Reshaping a nanobody against adenylate kinase

The starting design is a nanobody of 119 residues, modelled against a helical surface and an adjoining loop of adenylate kinase from Helicobacter trogontum. All structures and outcomes here are computed predictions, and none has been checked by experiment.

Target sequence: MIVLIGGESHTGKTLLAQRLLETYHYPYMSLDHLKMGFIKGLKNPPFSVEEDSKIAAFLWDIVLGIIETCNENEQNLILEGIYIKPKDVRILLDSYPFSPIKVFFHLFKAIYSKTL

Starting nanobody: QVQLVESGGGLVQAGGSLRLSCAASGSIENARRMGWYRQAPGKQRELVAAILRSGRINYADSVKGRFTISRDNAKNTVYLQMNSLKPGDTAVYYCNLVSTDYSGLSHYWGQGTQVTVSS

Backbone model:
């Protein structure tokens, strides 16, 4: 099952992620850590910290590959980051209705689960 | 921006076959996902079949073994072969494409093609 944790920078998202880790005990990945991994780890990074639009496009391609791999392997994962916005989640849920996905936003208490 | 145009819908008797086509205005090679959805009157739009950039395919349980999705990147076209059609397959069928861009995730829809299965 994939658990998505989204929200703006000022939303207490870290506290929500910690409580969900205590509940699910799933592996956790921060999209900010993934972003900084590319910036610090690559000889020629594909973006700088200030290029939010390039970061969002690049990270979503990677995130979709991770989600698809986890679903194929029946693996659990928590994904957290500011790049997970309500618009993106709607597209993701409509595009992958057979995948077990739960979504949490601190700004509104909406739970989006997998559908069949 | 990508434009999607569906074709191949129509009226068919139960047990018959139809092939839907979805032509894209641009390259589909880098599309993250293309799929077919359907919407019957008074019902929500539902996923029928999808093909991922990796080549992995997902089907709704109600169409497994009867429908086949495929794509031709050279023609920028996705197909849905529908066999052993049932009256319950009657719907408007929509092509969908999912991509990534500077706004994050984006999706594109065709205008739909009517499929009517008579008993």
């Amino acid at each position: 099952m994939i658990v998505l944790i989204g929200g703006e920078s000022h939303t207490g998202k870290t506290l929500l992620a910690q409580r969900l880790l205590e509940t699910y005990h799933y592996p956790y990945m921060s999209l900010d850590h993934l972003k900084m991994g590319f910036i610090k780890g690559l000889k020629n990074p594909p973006f700088s910290v200030e290029e939010d639009s390039k970061i969002a496009a690049f990270l979503w391609d990677i995130v979709l590959g991770i989600i698809e791999t986890c679903n194929e392997n029946e693996q659990n994962l928590i994904l957290e980051g500011i790049y997970i916005k309500p618009k993106d989640v709607r597209i993701l849920l409509d595009s992958y209705p057979f995948s077990p996905i739960k979504v949490f936003f601190h700004l509104f208490k909406a739970i989006y689960s997998k559908t069949l | 921006q990508v434009q999607l145009v569906e074709s191949g819908g129509g009226l068919v008797q139960a047990g018959g076959s139809l092939r839907l086509s979805c032509a894209a205005s641009g390259s589909i090679e880098n599309a993250r996902r293309m799929g077919w959805y359907r919407q019957a009157p008074g019902k929500q739009r539902e996923l029928v079949a999808a093909i991922l950039r990796s080549g992995r395919i997902n089907y709704a349980d109600s169409v497994k073994g009867r429908f086949t999705i495929s794509r031709d990147n050279a023609k920028n076209t996705v197909y849905l072969q529908m066999n052993s059609l049932k009256p319950g397959d009657t719907a408007v069928y929509y092509c969908n494409l999912v991509s990534t861009d500077y706004s994050g995730l984006s999706h594109y829809w065709g205008q739909g093609t009517q499929v009517t299965v008579s008993s």

Residues are numbered sequentially along each chain, not by an antibody scheme. The nanobody's three binding loops, CDR1 to CDR3, all reach the target. Its Arg32, Arg53 and Arg56 form salt bridges with an acidic stretch made up of the target's Asp61, Glu68 and Glu72. CDR3 lies across the helices, setting Leu105 against the target's Trp60, Leu64, Asp88 and Ile91. The nanobody's Arg33 hydrogen-bonds to the backbone of the target's Ser95, and its framework Leu47 rests on the target's Pro97 and Phe98.

Each step makes one or more swaps in the template, the best design so far. Swapped residues always belong to the nanobody.

Step 1. Is the predicted effect on affinity of tryptophan in place of Asn58 (CDR2), with glutamate in place of Asp101 (CDR3), positive, negative, or null?

Result: Positive, and both swaps enter the template. Asn58 has no lasting contact, whereas tryptophan lies against the target's Pro97 and Phe98, nonpolar rings that suit a broad aromatic partner. Position 101 only grazes the target in either form. Nearby, the nanobody's Leu52 gains contact with Phe98 as Leu47 loses it, and Arg32 and Arg56 give up their salt bridges to the target's Glu68 and Glu72. Tryptophan is the likelier source of the gain, though it is not tested alone.

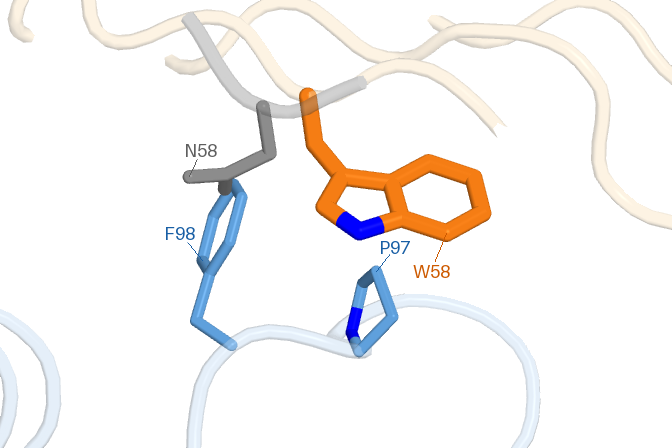
Tryptophan in place of Asn58 beside the target's Pro97 and Phe98, with the old side chain gray, the new one orange and target residues blue. These views use one predicted model apiece and draw its polar contacts as dashes; a bond that most other predictions lack is treated as absent in the text.

Step 2. Say whether leucine in place of Arg56 (CDR2), with threonine in place of Ser103 (CDR3), raises predicted binding.

Result: It doesn't; it lowers it sharply, and the variant has no dependable placement on the target. In the template, Arg56 hydrogen-bonds to the target's Asn71 and leans on Phe98, and leucine cannot supply that bond. Ser103 sits against the target's Ser53, where a branched threonine might crowd the loop. Either swap could be responsible.

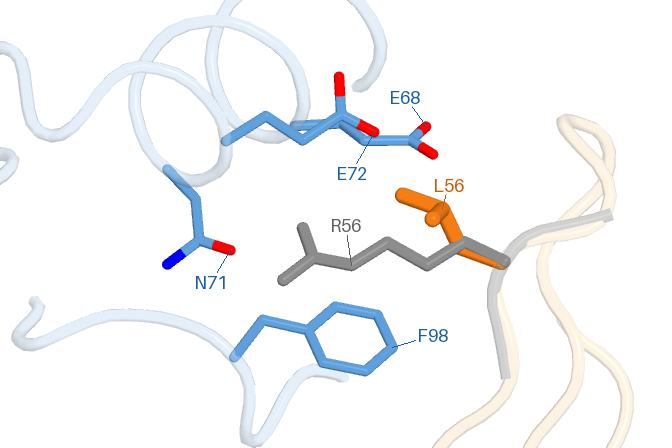
Leucine in place of Arg56, laid onto the template's pose near the target's Glu68, Asn71, Glu72 and Phe98.

Step 3. With phenylalanine in place of Arg33 (CDR1) and aspartate in place of Thr100 (CDR3), pick the word for predicted binding: stronger or weaker?

Result: Much weaker, with no convincing bound arrangement. Arg33 hydrogen-bonds to the target's Ser95, which a phenylalanine side chain cannot do. Thr100 touches the target's Trp60 and hydrogen-bonds to Asp61, so aspartate would bring like charges together. Both are plausible causes.

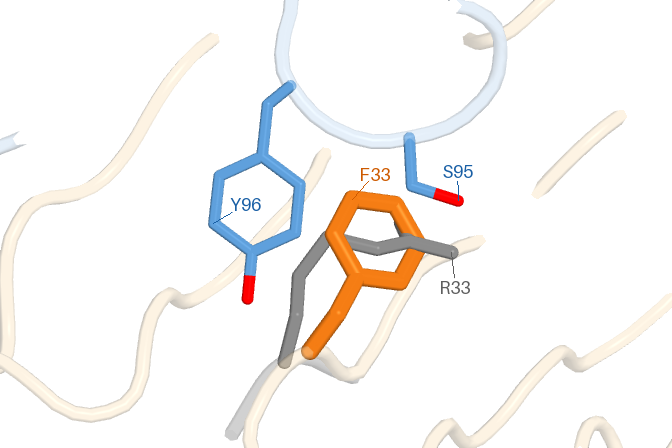
Phenylalanine in place of Arg33, laid onto the template's pose by the target's Ser95 and Tyr96.

Step 4. Is the variant with valine in place of Tyr102 and proline in place of Leu105, both in CDR3, predicted to bind more strongly?

Result: No, it appears to bind far more weakly, and its position is uncertain. Tyr102 only skims the target here. Leu105, however, nestles among the target's Trp60, Leu64, Ile91 and Leu92, while its backbone hydrogen-bonds to Lys87 and Asp88. Proline is shorter and has no backbone NH to donate, making it the likelier cause.

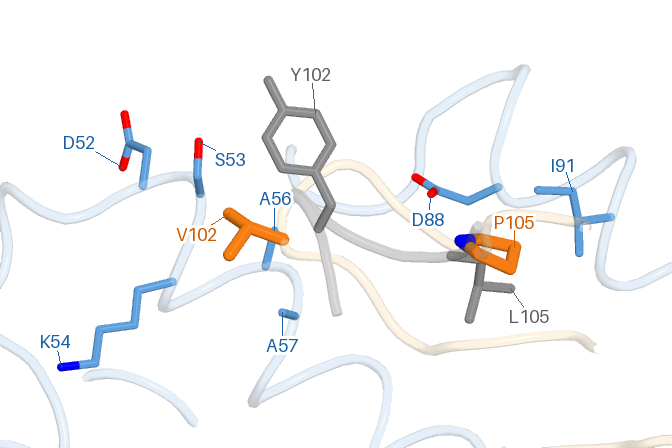
Proline in place of Leu105 and valine in place of Tyr102, laid onto the template's pose near the target's Ser53, Lys54, Asp88 and Ile91.

Step 5. Is the predicted effect of leucine in place of Asn96, at the base of CDR3, positive, negative, or null?

Result: Strongly negative, leaving no reliable pose. Asn96 only brushes the target's Ser95, so its contacts do not explain the loss. Its polar amide may help organize the nanobody's own binding surface.

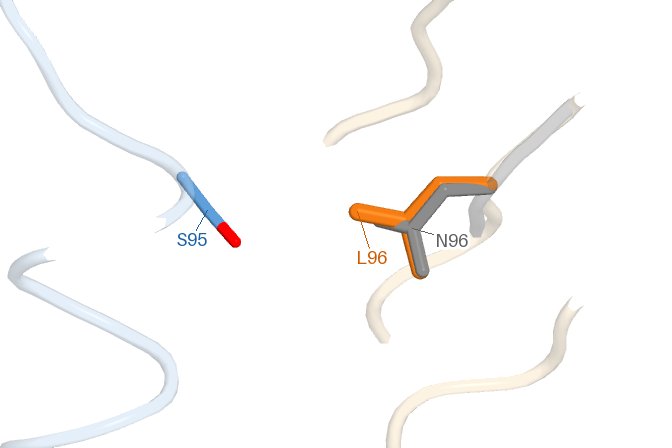
Leucine in place of Asn96, laid onto the template's pose near the target's Ser95.

Step 6. Say whether glycine in place of Ser103, in CDR3, raises predicted binding.

Result: It does, and glycine joins the template. Serine rests against the target's Ser53, whereas glycine forms a backbone-to-backbone hydrogen bond with it, while keeping the bond to the target's Lys87. Removing the side chain probably lets the loop turn or approach more closely. The nanobody's Tyr102 also gains contact with the target's Lys54, although Leu105 slips away from Leu92.

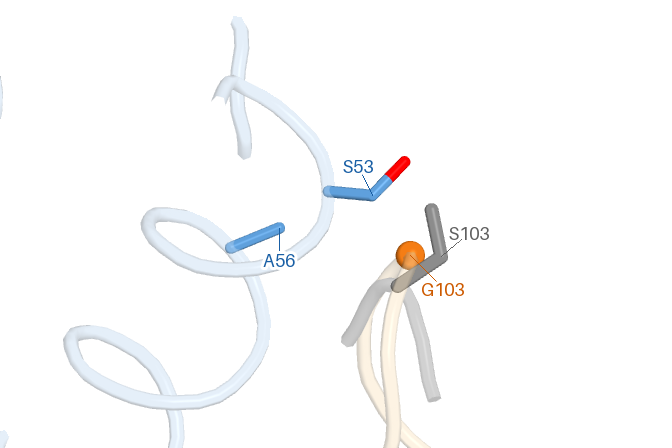
Glycine in place of Ser103, with the target's Ser53 and Ala56.

Step 7. With arginine in place of Tyr102 and phenylalanine in place of Leu105, is predicted binding stronger or weaker?

Result: Far weaker, without a trustworthy pose. Tyr102 now lies against the target's Ser53 and Lys54, where arginine would add positive charge beside a lysine. Phenylalanine keeps position 105 nonpolar, but its rigid ring may not fit between the target's Trp60 and Ile91. The two effects cannot be separated.

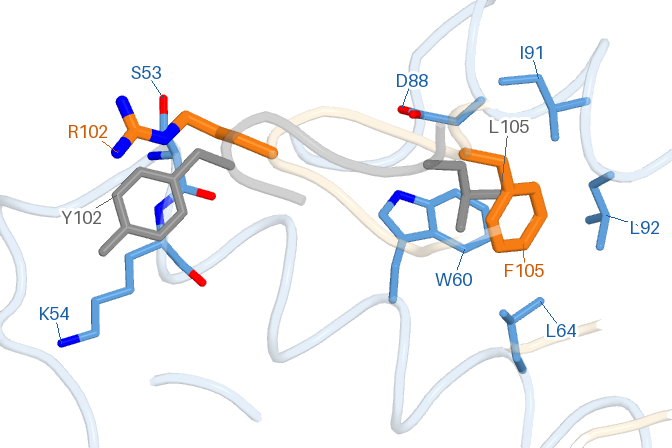
Phenylalanine in place of Leu105 and arginine in place of Tyr102, laid onto the template's pose near the target's Lys54, Trp60 and Ile91.

Step 8. Is the variant with valine in place of Asn96 predicted to bind more strongly?

Result: No, it appears to bind much more weakly. Valine loses asparagine's faint touch on the target's Ser95, and the nanobody's Arg33 loses contact with the target's Tyr96. These changes seem small for such a drop. Since leucine also fares badly, the missing polar group is a better guess than size alone.

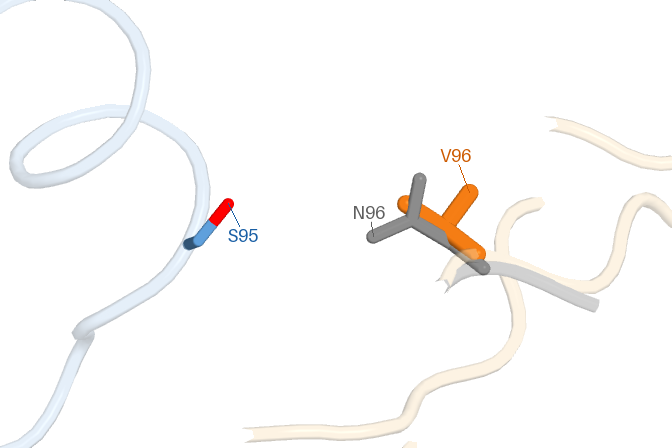
Valine in place of Asn96, with the target's Ser95.

Step 9. Is the predicted effect of glutamine in place of Arg32 (CDR1), with histidine in place of Leu105, positive, negative, or null?

Result: Heavily negative, and no clear binding position emerges. Arg32 forms a salt bridge with the target's Asp61 and lies along Leu64, and glutamine removes its charge. Histidine brings a polar ring to the largely nonpolar site around the target's Trp60 and Ile91. This pair alone cannot show which matters more.

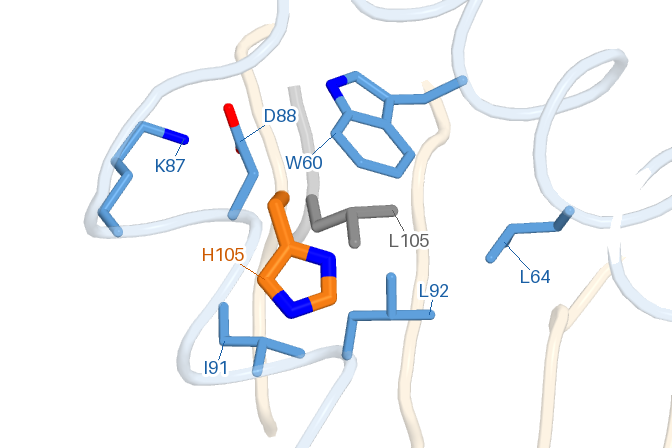
Histidine in place of Leu105, laid onto the template's pose among the target's Trp60, Leu64, Asp88 and Ile91.

Step 10. Say whether glutamine in place of Arg32, on its own, raises predicted binding.

Result: It doesn't; it lowers it greatly, again without a dependable pose. Glutamine can hydrogen-bond, but it is shorter and cannot form the salt bridge to the target's Asp61, which suggests that charge and reach matter. This swap is enough to account for step 9, so that step says little about histidine.

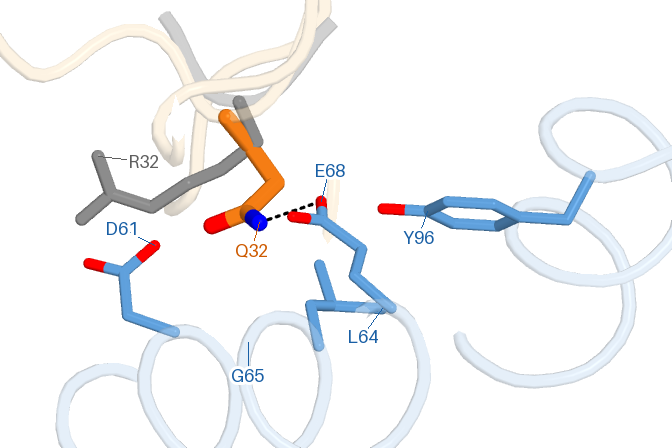
Glutamine in place of Arg32, near the target's Asp61, Leu64 and Glu68.

Step 11. With aspartate in place of Arg32 and methionine in place of Gly104 (CDR3), is predicted binding stronger or weaker?

Result: Much weaker, with the placement unresolved. Aspartate replaces the attraction to the target's Asp61 with likely repulsion. Gly104 lies just off the target's Ala56, Ala57 and Trp60, possibly leaving no room for methionine, but losing Arg32 could explain the result by itself.

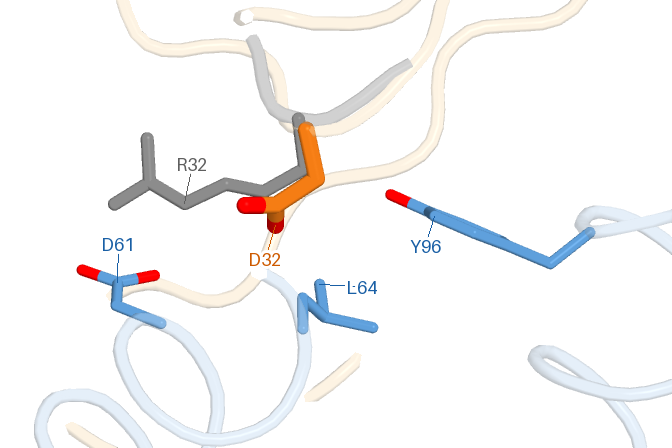
Aspartate in place of Arg32, laid onto the template's pose near the target's Asp61, Leu64 and Tyr96.

Step 12. Is the variant with lysine in place of Arg33 and serine in place of Arg56 predicted to bind more strongly?

Result: No, it appears to bind more weakly, though the drop is less severe. Lysine keeps the hydrogen bond to the backbone of the target's Ser95 and the contact with Tyr96, but loses arginine's additional bond to Ser95. Serine bonds to the target's Glu72 instead of Asn71 and no longer reaches Phe98, which the nanobody's Leu52 and Trp58 also leave. Arg32 and Arg53 gain salt bridges to the target's Glu68 and Asp61, apparently too little to compensate.

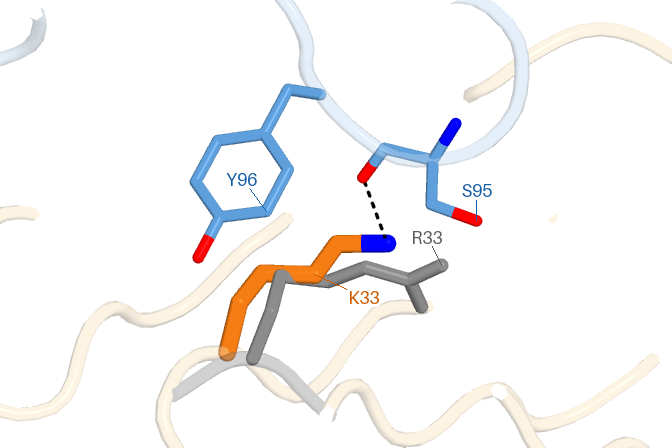
Lysine in place of Arg33, with the target's Ser95 and Tyr96.

Step 13. Is the predicted effect of aspartate in place of Tyr102 and serine in place of His107, both in CDR3, positive, negative, or null?

Result: Positive, and both swaps enter the template. Aspartate stays against the target's Ser53 but drops tyrosine's contact with Lys54, while serine touches the target's Ile91 as histidine does. Negative charge may suit the neighborhood of Lys54, although no salt bridge forms there. Elsewhere, the nanobody's Arg32 and Arg53 gain salt bridges to Glu68 and Asp61. These also appear in step 12, so they do not guarantee a gain, and neither swap can be credited alone.

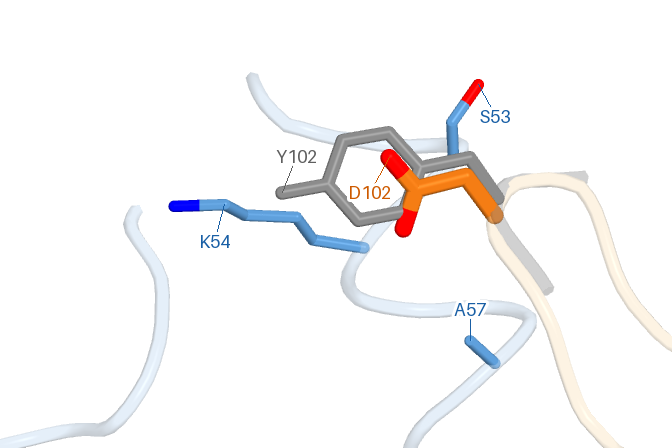
Aspartate in place of Tyr102, with the target's Ser53, Lys54 and Ala57.

Step 14. Say whether leucine in place of Met34, in CDR1, raises predicted binding.

Result: It doesn't; binding is about flat, and the template keeps methionine. Neither side chain holds any contact with the target, and one nonpolar residue probably serves the fold as well as the other.

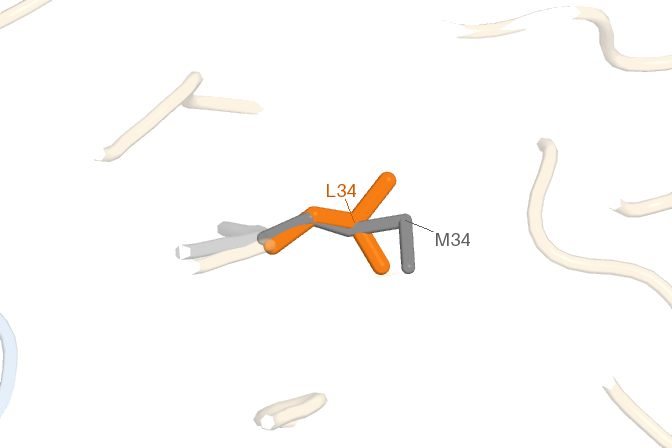
Leucine in place of Met34, with no target residue close enough to draw.

Step 15. With arginine in place of Gly104 and tyrosine in place of Leu105, is predicted binding stronger or weaker?

Result: Far weaker, with no credible pose. Glycine sits close to the target's Trp60 and Lys87, and leucine fits against Trp60, Leu64 and Ile91. Both replacements add bulk where CDR3 hugs the helices, so crowding by either is a reasonable guess.

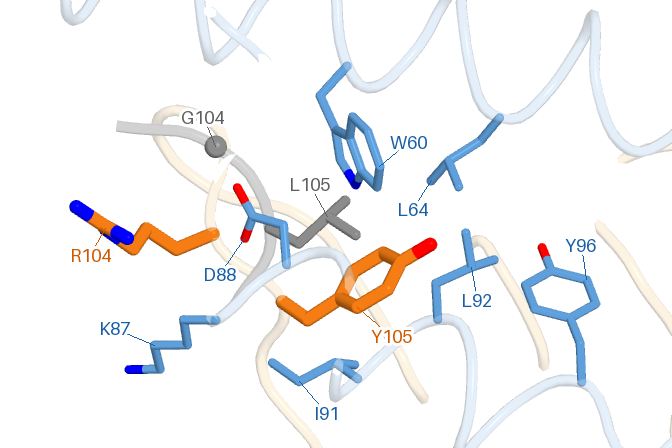
Tyrosine in place of Leu105 and arginine in place of Gly104, near the target's Trp60, Leu64, Lys87 and Ile91.

Step 16. Is the variant with isoleucine in place of Leu52 (CDR2) and proline in place of Leu105 predicted to bind more strongly?

Result: No, it appears to bind far more weakly. Proline still touches the target's Trp60, Asp88 and Ile91, but loses Leu64 and the backbone hydrogen bonds to Lys87 and Asp88. Leu52 lies against the target's Glu68, Tyr96 and Phe98, whereas isoleucine merely grazes Glu68. The nanobody's Arg56 also lets go of Asn71 and Phe98, and Trp58 leaves Pro97. Both regions loosen, so both swaps may contribute.

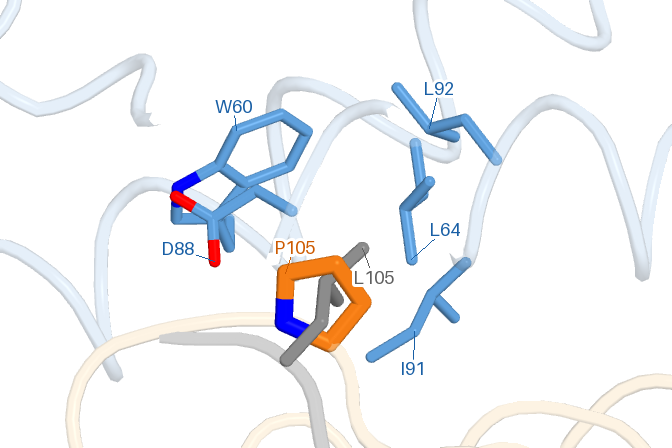
Proline in place of Leu105, with the target's Trp60, Leu64, Asp88, Ile91 and Leu92.

The best design overall is the template from step 13, carrying Trp58, Glu101, Asp102, Gly103 and Ser107. It is predicted to bind far better than the starting design, and its interface is modelled with confidence.

Final nanobody: QVQLVESGGGLVQAGGSLRLSCAASGSIENARRMGWYRQAPGKQRELVAAILRSGRIWYADSVKGRFTISRDNAKNTVYLQMNSLKPGDTAVYYCNLVSTEDGGLSSYWGQGTQVTVSS

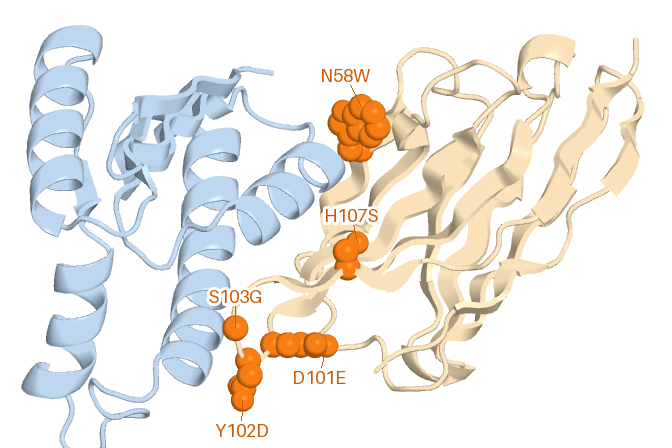
The whole final complex, with the target pale blue, the nanobody pale orange and side chains that differ from the start as orange spheres.

Against this target, the predictions favor positive charge facing the acidic stretch around Asp61 and Glu68, most clearly from the nanobody's Arg32. They favor hydrogen-bonding side chains at Arg33, Arg56 and Thr100, facing the target's Ser95, Asn71 and Asp61, and nonpolar cover for the target's Pro97 and Phe98 from Trp58 and Leu52. In CDR3, they favor glycine at 103, whose backbone bonds to the target's Ser53 and Lys87, and leucine at 105, against the target's Trp60, Leu64 and Ile91. Small polar residues at 102 and 107 do well together.

The clearest things to avoid are removing Arg32's charge and putting a nonpolar residue in place of the nanobody's Asn96. The predictions also disfavor every variant that enlarges Gly104 or replaces Leu105, although those swaps always come with another, so that warning is less certain.